# Reading a nanobody interface on a sulfur carrier protein

The target is the molybdopterin synthase sulfur carrier subunit from Bacillota: MINVLFFAAIREEAGVEQVTVDKQDITVKELKEYVQETYKLSSLKQTMTAVNEEFVTDEETIGTGDTVAFIPPVSGG

The starting binder is a nanobody, numbered sequentially along its chain: QVQLVESGGGLVQAGASLRLSCAASGSTFNGILPIYGWYRQAPGKQRELVAAINIGTDSTNYADSVKGRFTISRDRAKNMVYLQMNSLKPEDTAVYYCNFRRYSLSDEYDSWGQGTQVTVSS

Predicted starting complex, target first:
């Protein structure tokens, strides 16, 4: 199980702050594609991603028990 | 509440370096993902992320346009965040803003500085 945290505009789009994803050994890119489709989100291409609070690239592999945060850049008004 | 003051901006020639500083003061952070960011806004453009640092882990993130030229860092003892800008280009001309953002599952907090102007002439 992978824990996924949604923040800011992404949280608003998803309607939920946190979900669990029953997958393992997938890349960040694959997880982005999965959650975009599953929760009907706008593109996560421009978001920062943290795995266990460490910024990572789309090529990083995510394992069971990891916590993934998708962090949109702050939009100034 | 965190208060932020930027300094270090100025007018420089293309190829020069500048170091921006962001002095933070105020309450202790509490939450997850305590992130300082440098953003910039050129006239008529949207504000864009330049660099970010998670001060809990010192993990960093950079916009592609500045990767390899800019470095974000921090000094915990002085409560300072820095942006070292090398090999400056005219397209780096903008007002640079320091931002602090802290997250919780139900809420987020952010604070902005007033900005510091960086102008790079050819």
């Amino acid at each position: 199980m992978i824990n996924v945290l949604f923040f800011a505009a992404i949280r608003e789009e998803a309607g939920v702050e946190q979900v669990t994803v029953d997958k393992q050994d997938i890349t960040v890119k694959e997880l982005k594609e999965y959650v975009q489709e599953t929760y009907k989100l706008s593109s996560l291409k421009q978001t920062m991603t943290a795995v266990n609070e460490e910024f990572v690239t789309d090529e990083e592999t995510i394992g069971t028990g990891d916590t993934v945060a998708f962090i949109p850049p702050v939009s100034g008004g | 509440q965190v208060q932020l003051v930027e300094s270090g901006g100025g007018l420089v020639q293309a190829g020069a370096s500048l170091r921006l500083s962001c002095a933070a003061s105020g309450s202790t952070f509490n939450g997850i993902l305590p992130i300082y960011g440098w953003y910039r806004q050129a006239p008529g453009k949207q504000r864009e992320l330049v660099a970010a640092i998670n001060i809990g882990t010192d993990s960093t993130n950079y916009a592609d346009s500045v990767k390899g030229r800019f470095t974000i860092s921090r000094d915990r003892a002085k409560n300072m965040v820095y942006l070292q800008m090398n090999s400056l280009k005219p397209e780096d001309t903008a007002v640079y803003y320091c931002n602090f953002r802290r997250y919780s599952l139900s809420d987020e907090y952010d604070s902005w500085g007033q900005g510091t102007q960086v102008t790079v002439s050819s």

The site centres on the target's nonpolar strand residues F7, M48 and I71 and loop residues F55 and V74. It also includes acidic E17, E53 and E54 and the helical residue R11. All three binder CDR loops and several framework residues touch it. Nothing here is measured: every structure and every effect on binding is computed.

## CDR1 and CDR2

Round 1. What does L33K do in CDR1?

Prediction: The mutation is predicted to be harmful. The binder's L33 lies against target F7, E53 and I71, while the lysine variant cannot be placed reliably. Even with E53 nearby, a charge probably suits this largely oily patch poorly.

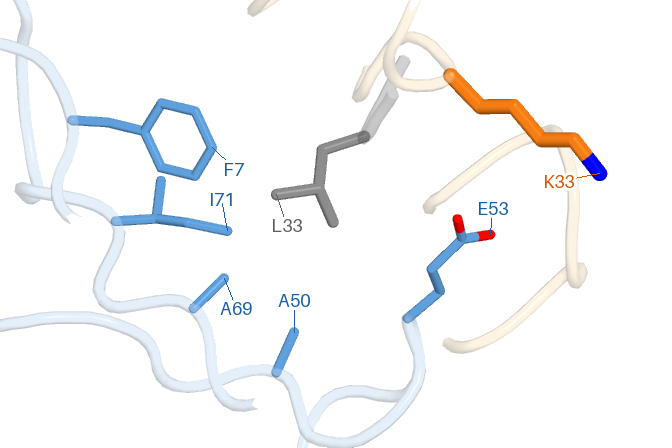
L33K beside target F7, E53 and I71, with the old side chain gray, the new one orange and target residues blue. Each close-up shows one of several predicted models, with close polar atoms joined by dashes; the text goes by what most predictions agree on, which may be fewer bonds.

Round 2. How does S59P fare in CDR2?

Prediction: It scores far below the starting design. The binder's S59 touches target E54 and F55 and hydrogen-bonds to the F55 backbone. Proline gives no dependable binding geometry, perhaps because it cannot donate a hydrogen bond and restricts the chain.

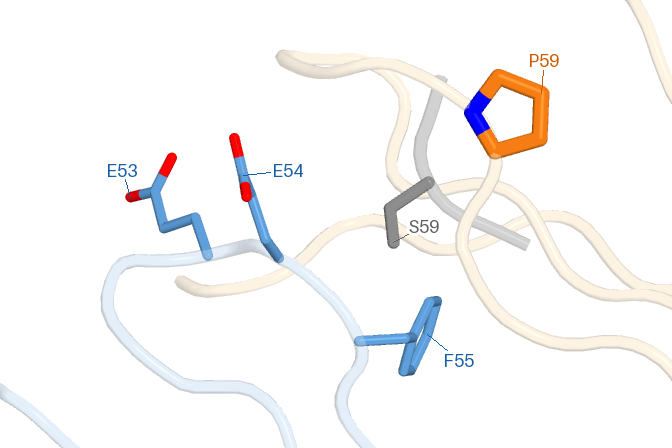
S59P near target E53, E54 and F55.

Round 3. What about S59L together with N99L in CDR3?

Prediction: The pair is predicted to bind far more weakly. No trustworthy complex emerges. Leucine lacks the hydroxyl that S59 offers near target F55, whereas binder N99 only grazes target V74. That makes position 59 the likelier cause, though the mutations are not separated.

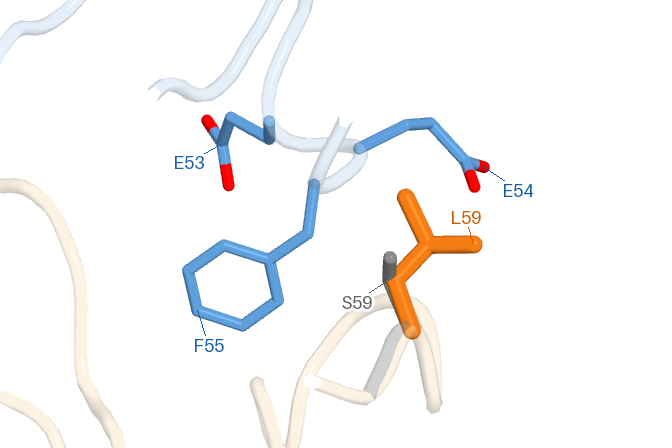
S59L laid onto the earlier design's pose, near target E53, E54 and F55.

Round 4. And S59D alone?

Prediction: The predicted effect is negative, and the binder's placement is uncertain. Aspartate cannot ordinarily donate a side-chain hydrogen bond to the target's F55 backbone, and it would bring negative charge close to target E53 and E54.

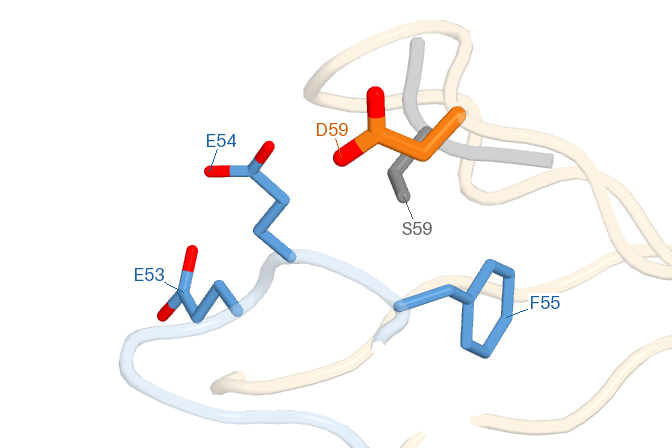
S59D beside target E53, E54 and F55.

## CDR1 and CDR3

Round 5. What follows from I32V in CDR1 with S106Y in CDR3?

Prediction: Together they are predicted to impair binding. Binder I32 rests on target F7, and S106 only brushes target R11. Valine shortens a nonpolar contact residue and tyrosine adds bulk, but without a reliable model of the complex, neither can be singled out.

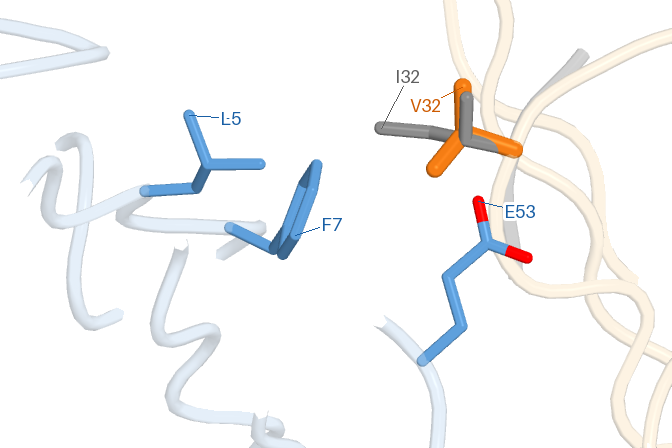
I32V near target L5, F7 and E53.

Round 6. How do P34Q in CDR1 and Y103L in CDR3 compare?

Prediction: This pair is predicted to be helpful, and the variant becomes the best design so far. Binder L103 keeps the tyrosine's contacts with target F7 and I71, while position 34 has no stable contact before or after. Elsewhere, binder I32 gains target L5, and target F7 trades binder L33 for E108. Leucine may fit the nonpolar patch better, or removing proline may relax CDR1; the credit cannot be divided.

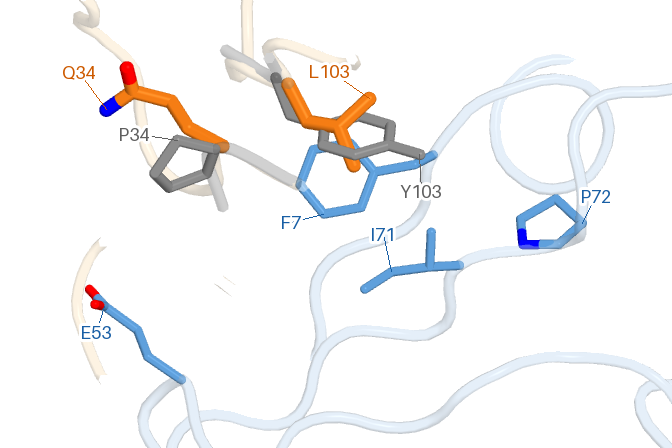
Y103L and P34Q with target F7, E53, I71 and P72.

Round 7. What happens with L33H and S104W, in the same two loops?

Prediction: The variant scores below the best design so far. Binder H33 keeps target E53 and I71 and adds F7. Binder S104 skims target F7 and R11, while W104 skims only F7. Contacts from binder I32 to target L5 and binder E108 to target F7 disappear. Histidine may be too polar here, but tryptophan could equally be responsible.

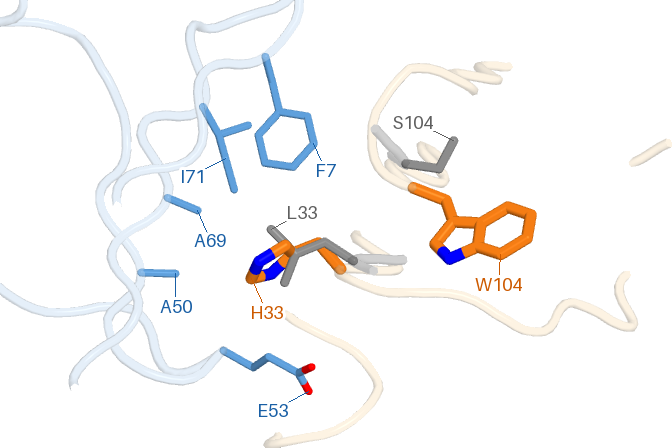
L33H and S104W, with target F7, E53 and I71 among the residues shown.

## Across the three loops

Round 8. Back in CDR2, what does S59V do?

Prediction: Valine is predicted to impair binding severely. Serine's contact with target E54 and hydrogen bond to the F55 backbone give way to an unresolved binding mode. Since proline, leucine, aspartate and valine variants all lose, the position seems to need a small, neutral hydrogen-bond donor.

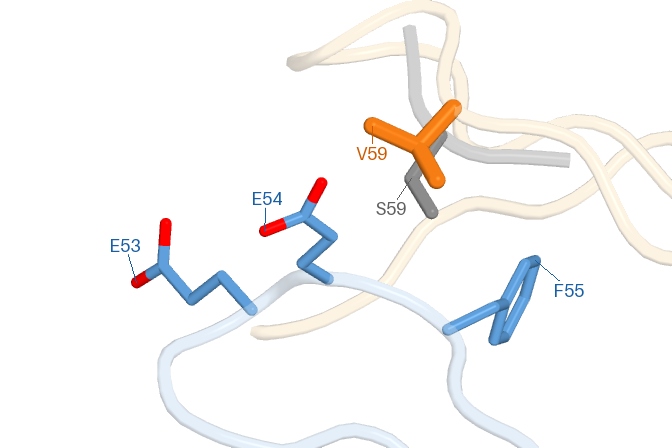
S59V near target E53, E54 and F55.

Round 9. What comes of L33I in CDR1 with E108D in CDR3?

Prediction: The pair is predicted to be harmless, with no clear gain, and is not kept. Binder I33 holds target I71 and exchanges E53 for F7. The shorter D108 retains target A8 and the salt bridge to R11, but loses F7 and a hydrogen bond to the A8 backbone. Binder L105 gains target E17 as binder I32 loses target L5. Preserving each side chain's chemical character appears sufficient here.

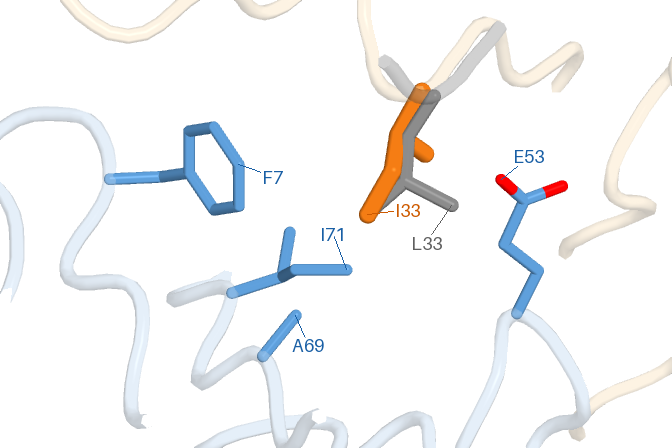
L33I among target F7, E53, A69 and I71.

Round 10. Does S106E in CDR3 make a difference?

Prediction: The predicted effect is neutral, so serine stays. Binder S106 is at the fringe of target R11, and glutamate makes no lasting target contact. An opposite charge nearby does not guarantee a salt bridge.

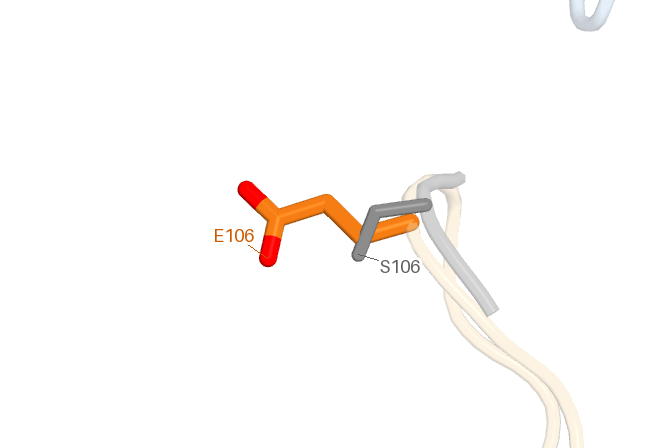
S106E, with no target residue close enough to be drawn.

Round 11. What about T57S in CDR2 with R101M in CDR3?

Prediction: The variant scores level with the best design so far and is set aside. Binder S57 keeps the hydrogen bond to the target's E53 backbone but loses threonine's packing there. Binder M101 retains target V74 and replaces arginine's hydrogen bond to the P72 backbone with packing against I71. Target F7 switches from binder E108 to L33, and binder L105 reaches target E17. Gains and losses may cancel.

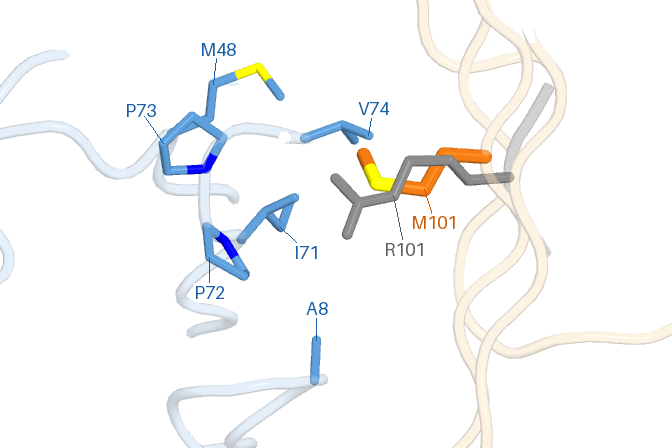
R101M near target I71, P72, P73 and V74.

Round 12. How does D110N fare in CDR3?

Prediction: It is predicted to bind about as tightly, and is not adopted. Binder D110 scarcely reaches target V74, whereas neutral N110 rests against it. Binder L105 gains target E17 and binder E108 loses target F7. The closer approach to V74 brings no evident benefit.

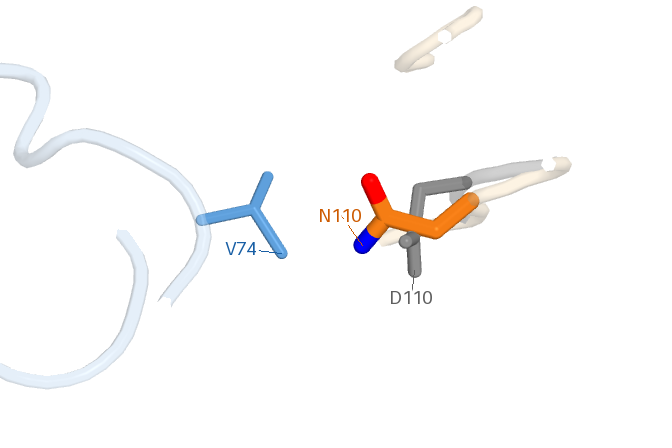
D110N beside target V74.

Round 13. What does I35M do in CDR1?

Prediction: Methionine is predicted to be harmless but no better, so isoleucine remains. Both contact target F55 and I71, suggesting that either nonpolar shape can serve. Binder L49 picks up target P73, while binder A52 loses target M48.

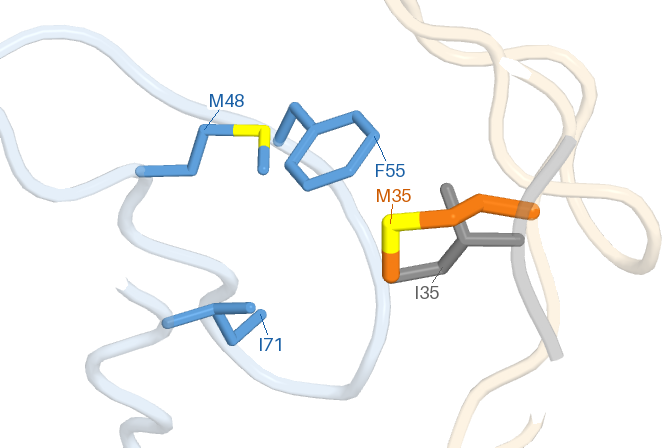
I35M with target M48, F55 and I71.

## CDR2 and CDR3

Round 14. What is the effect of G56R in CDR2?

Prediction: Arginine is predicted to improve binding and is carried forward. Binder G56 has no consistent target contact, but R56 forms a salt bridge with target E53. Binder L105 also gains target E17, and target F7 trades binder E108 for L33. Those same shifts accompany the neutral result of round 11, so the new charge pair is the likelier explanation.

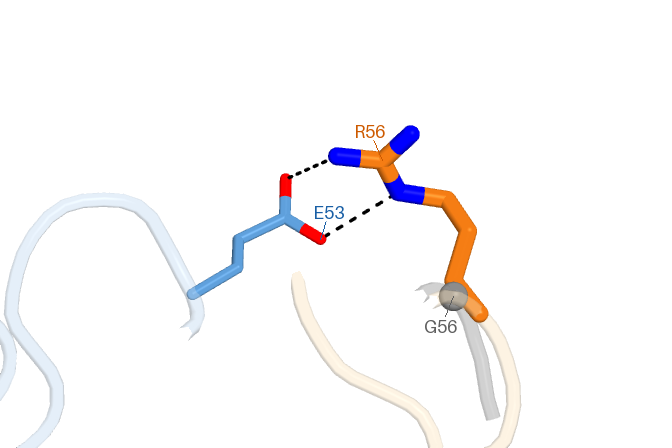
G56R beside target E53.

Round 15. And S106T in CDR3?

Prediction: The predicted effect is negligible, and the mutation is dropped. Threonine, like serine, makes only glancing contact with target R11, so its extra methyl group probably has little to press against.

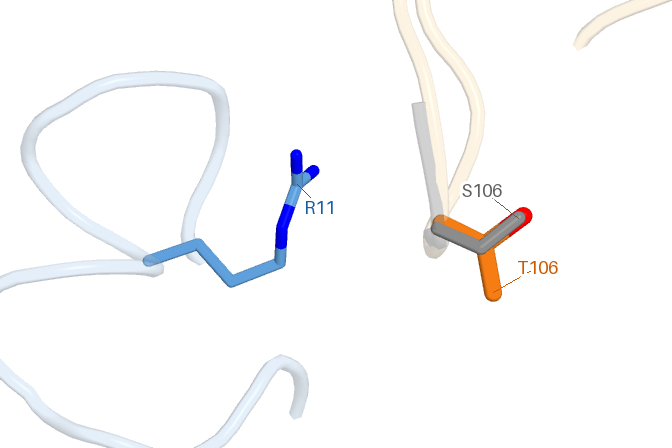
S106T near target R11.

Round 16. What does N54L do in CDR2?

Prediction: This variant is predicted to bind more tightly and becomes the best design so far. Binder N54 hydrogen-bonds to the target's E53 backbone. Leucine gives that up and nestles against target E53, E54 and F55, while binder I35 loses F55. Covering the aromatic ring and the glutamates' nonpolar stems plausibly outweighs the lost bond.

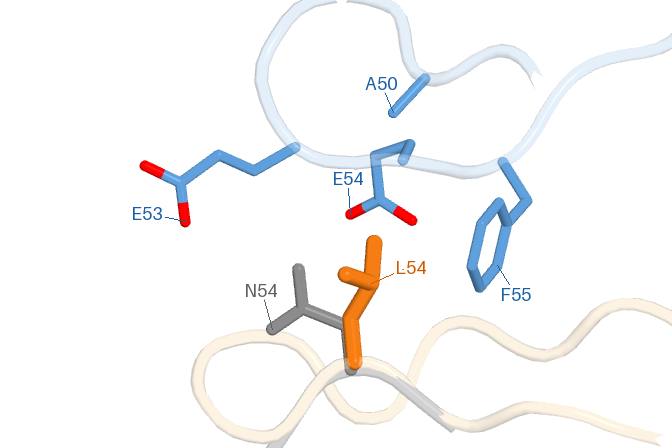
N54L among target A50, E53, E54 and F55.

## The whole interface

The best design overall carries P34Q, N54L, G56R and Y103L. It scores far above the start, and its interface is modelled with confidence.

Its sequence is: QVQLVESGGGLVQAGASLRLSCAASGSTFNGILQIYGWYRQAPGKQRELVAAILIRTDSTNYADSVKGRFTISRDRAKNMVYLQMNSLKPEDTAVYYCNFRRLSLSDEYDSWGQGTQVTVSS

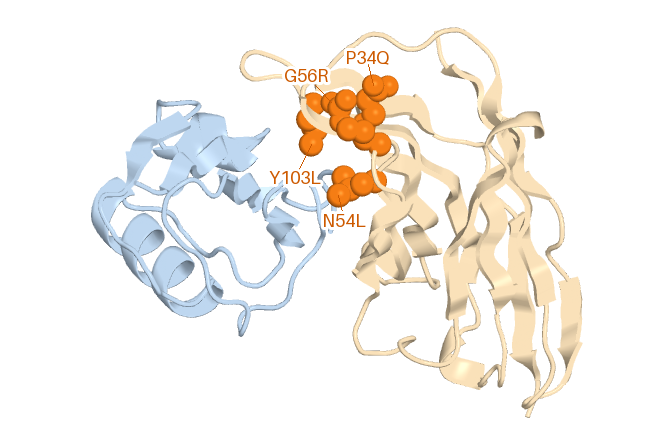
The final complex, with the target pale blue, the binder pale orange and side chains that differ from the start as orange spheres.

What does this target want from a binder? The predictions favor nonpolar coverage of target F7 and I71 by binder positions 32, 33, 35 and 103. Isoleucine at 33 and methionine at 35 appear tolerated, while leucine at 103 is supported only in combination with Q34. Binder Y39, L49, A52, N61, R101 and W112 cover target M48, F55 and V74, though only position 101 among these is varied.

Along target E53 to F55, the predictions favor leucine at binder position 54, arginine at 56, a hydroxyl side chain at 57 and, above all, serine at 59. An acidic residue at binder position 108 maintains the salt bridge to target R11.

They disfavor lysine at binder position 33 and every tested replacement of S59, and they counsel caution with the pairs I32V with S106Y and L33H with S104W. Single mutations at the peripheral binder positions 106 and 110 offer no predicted gain.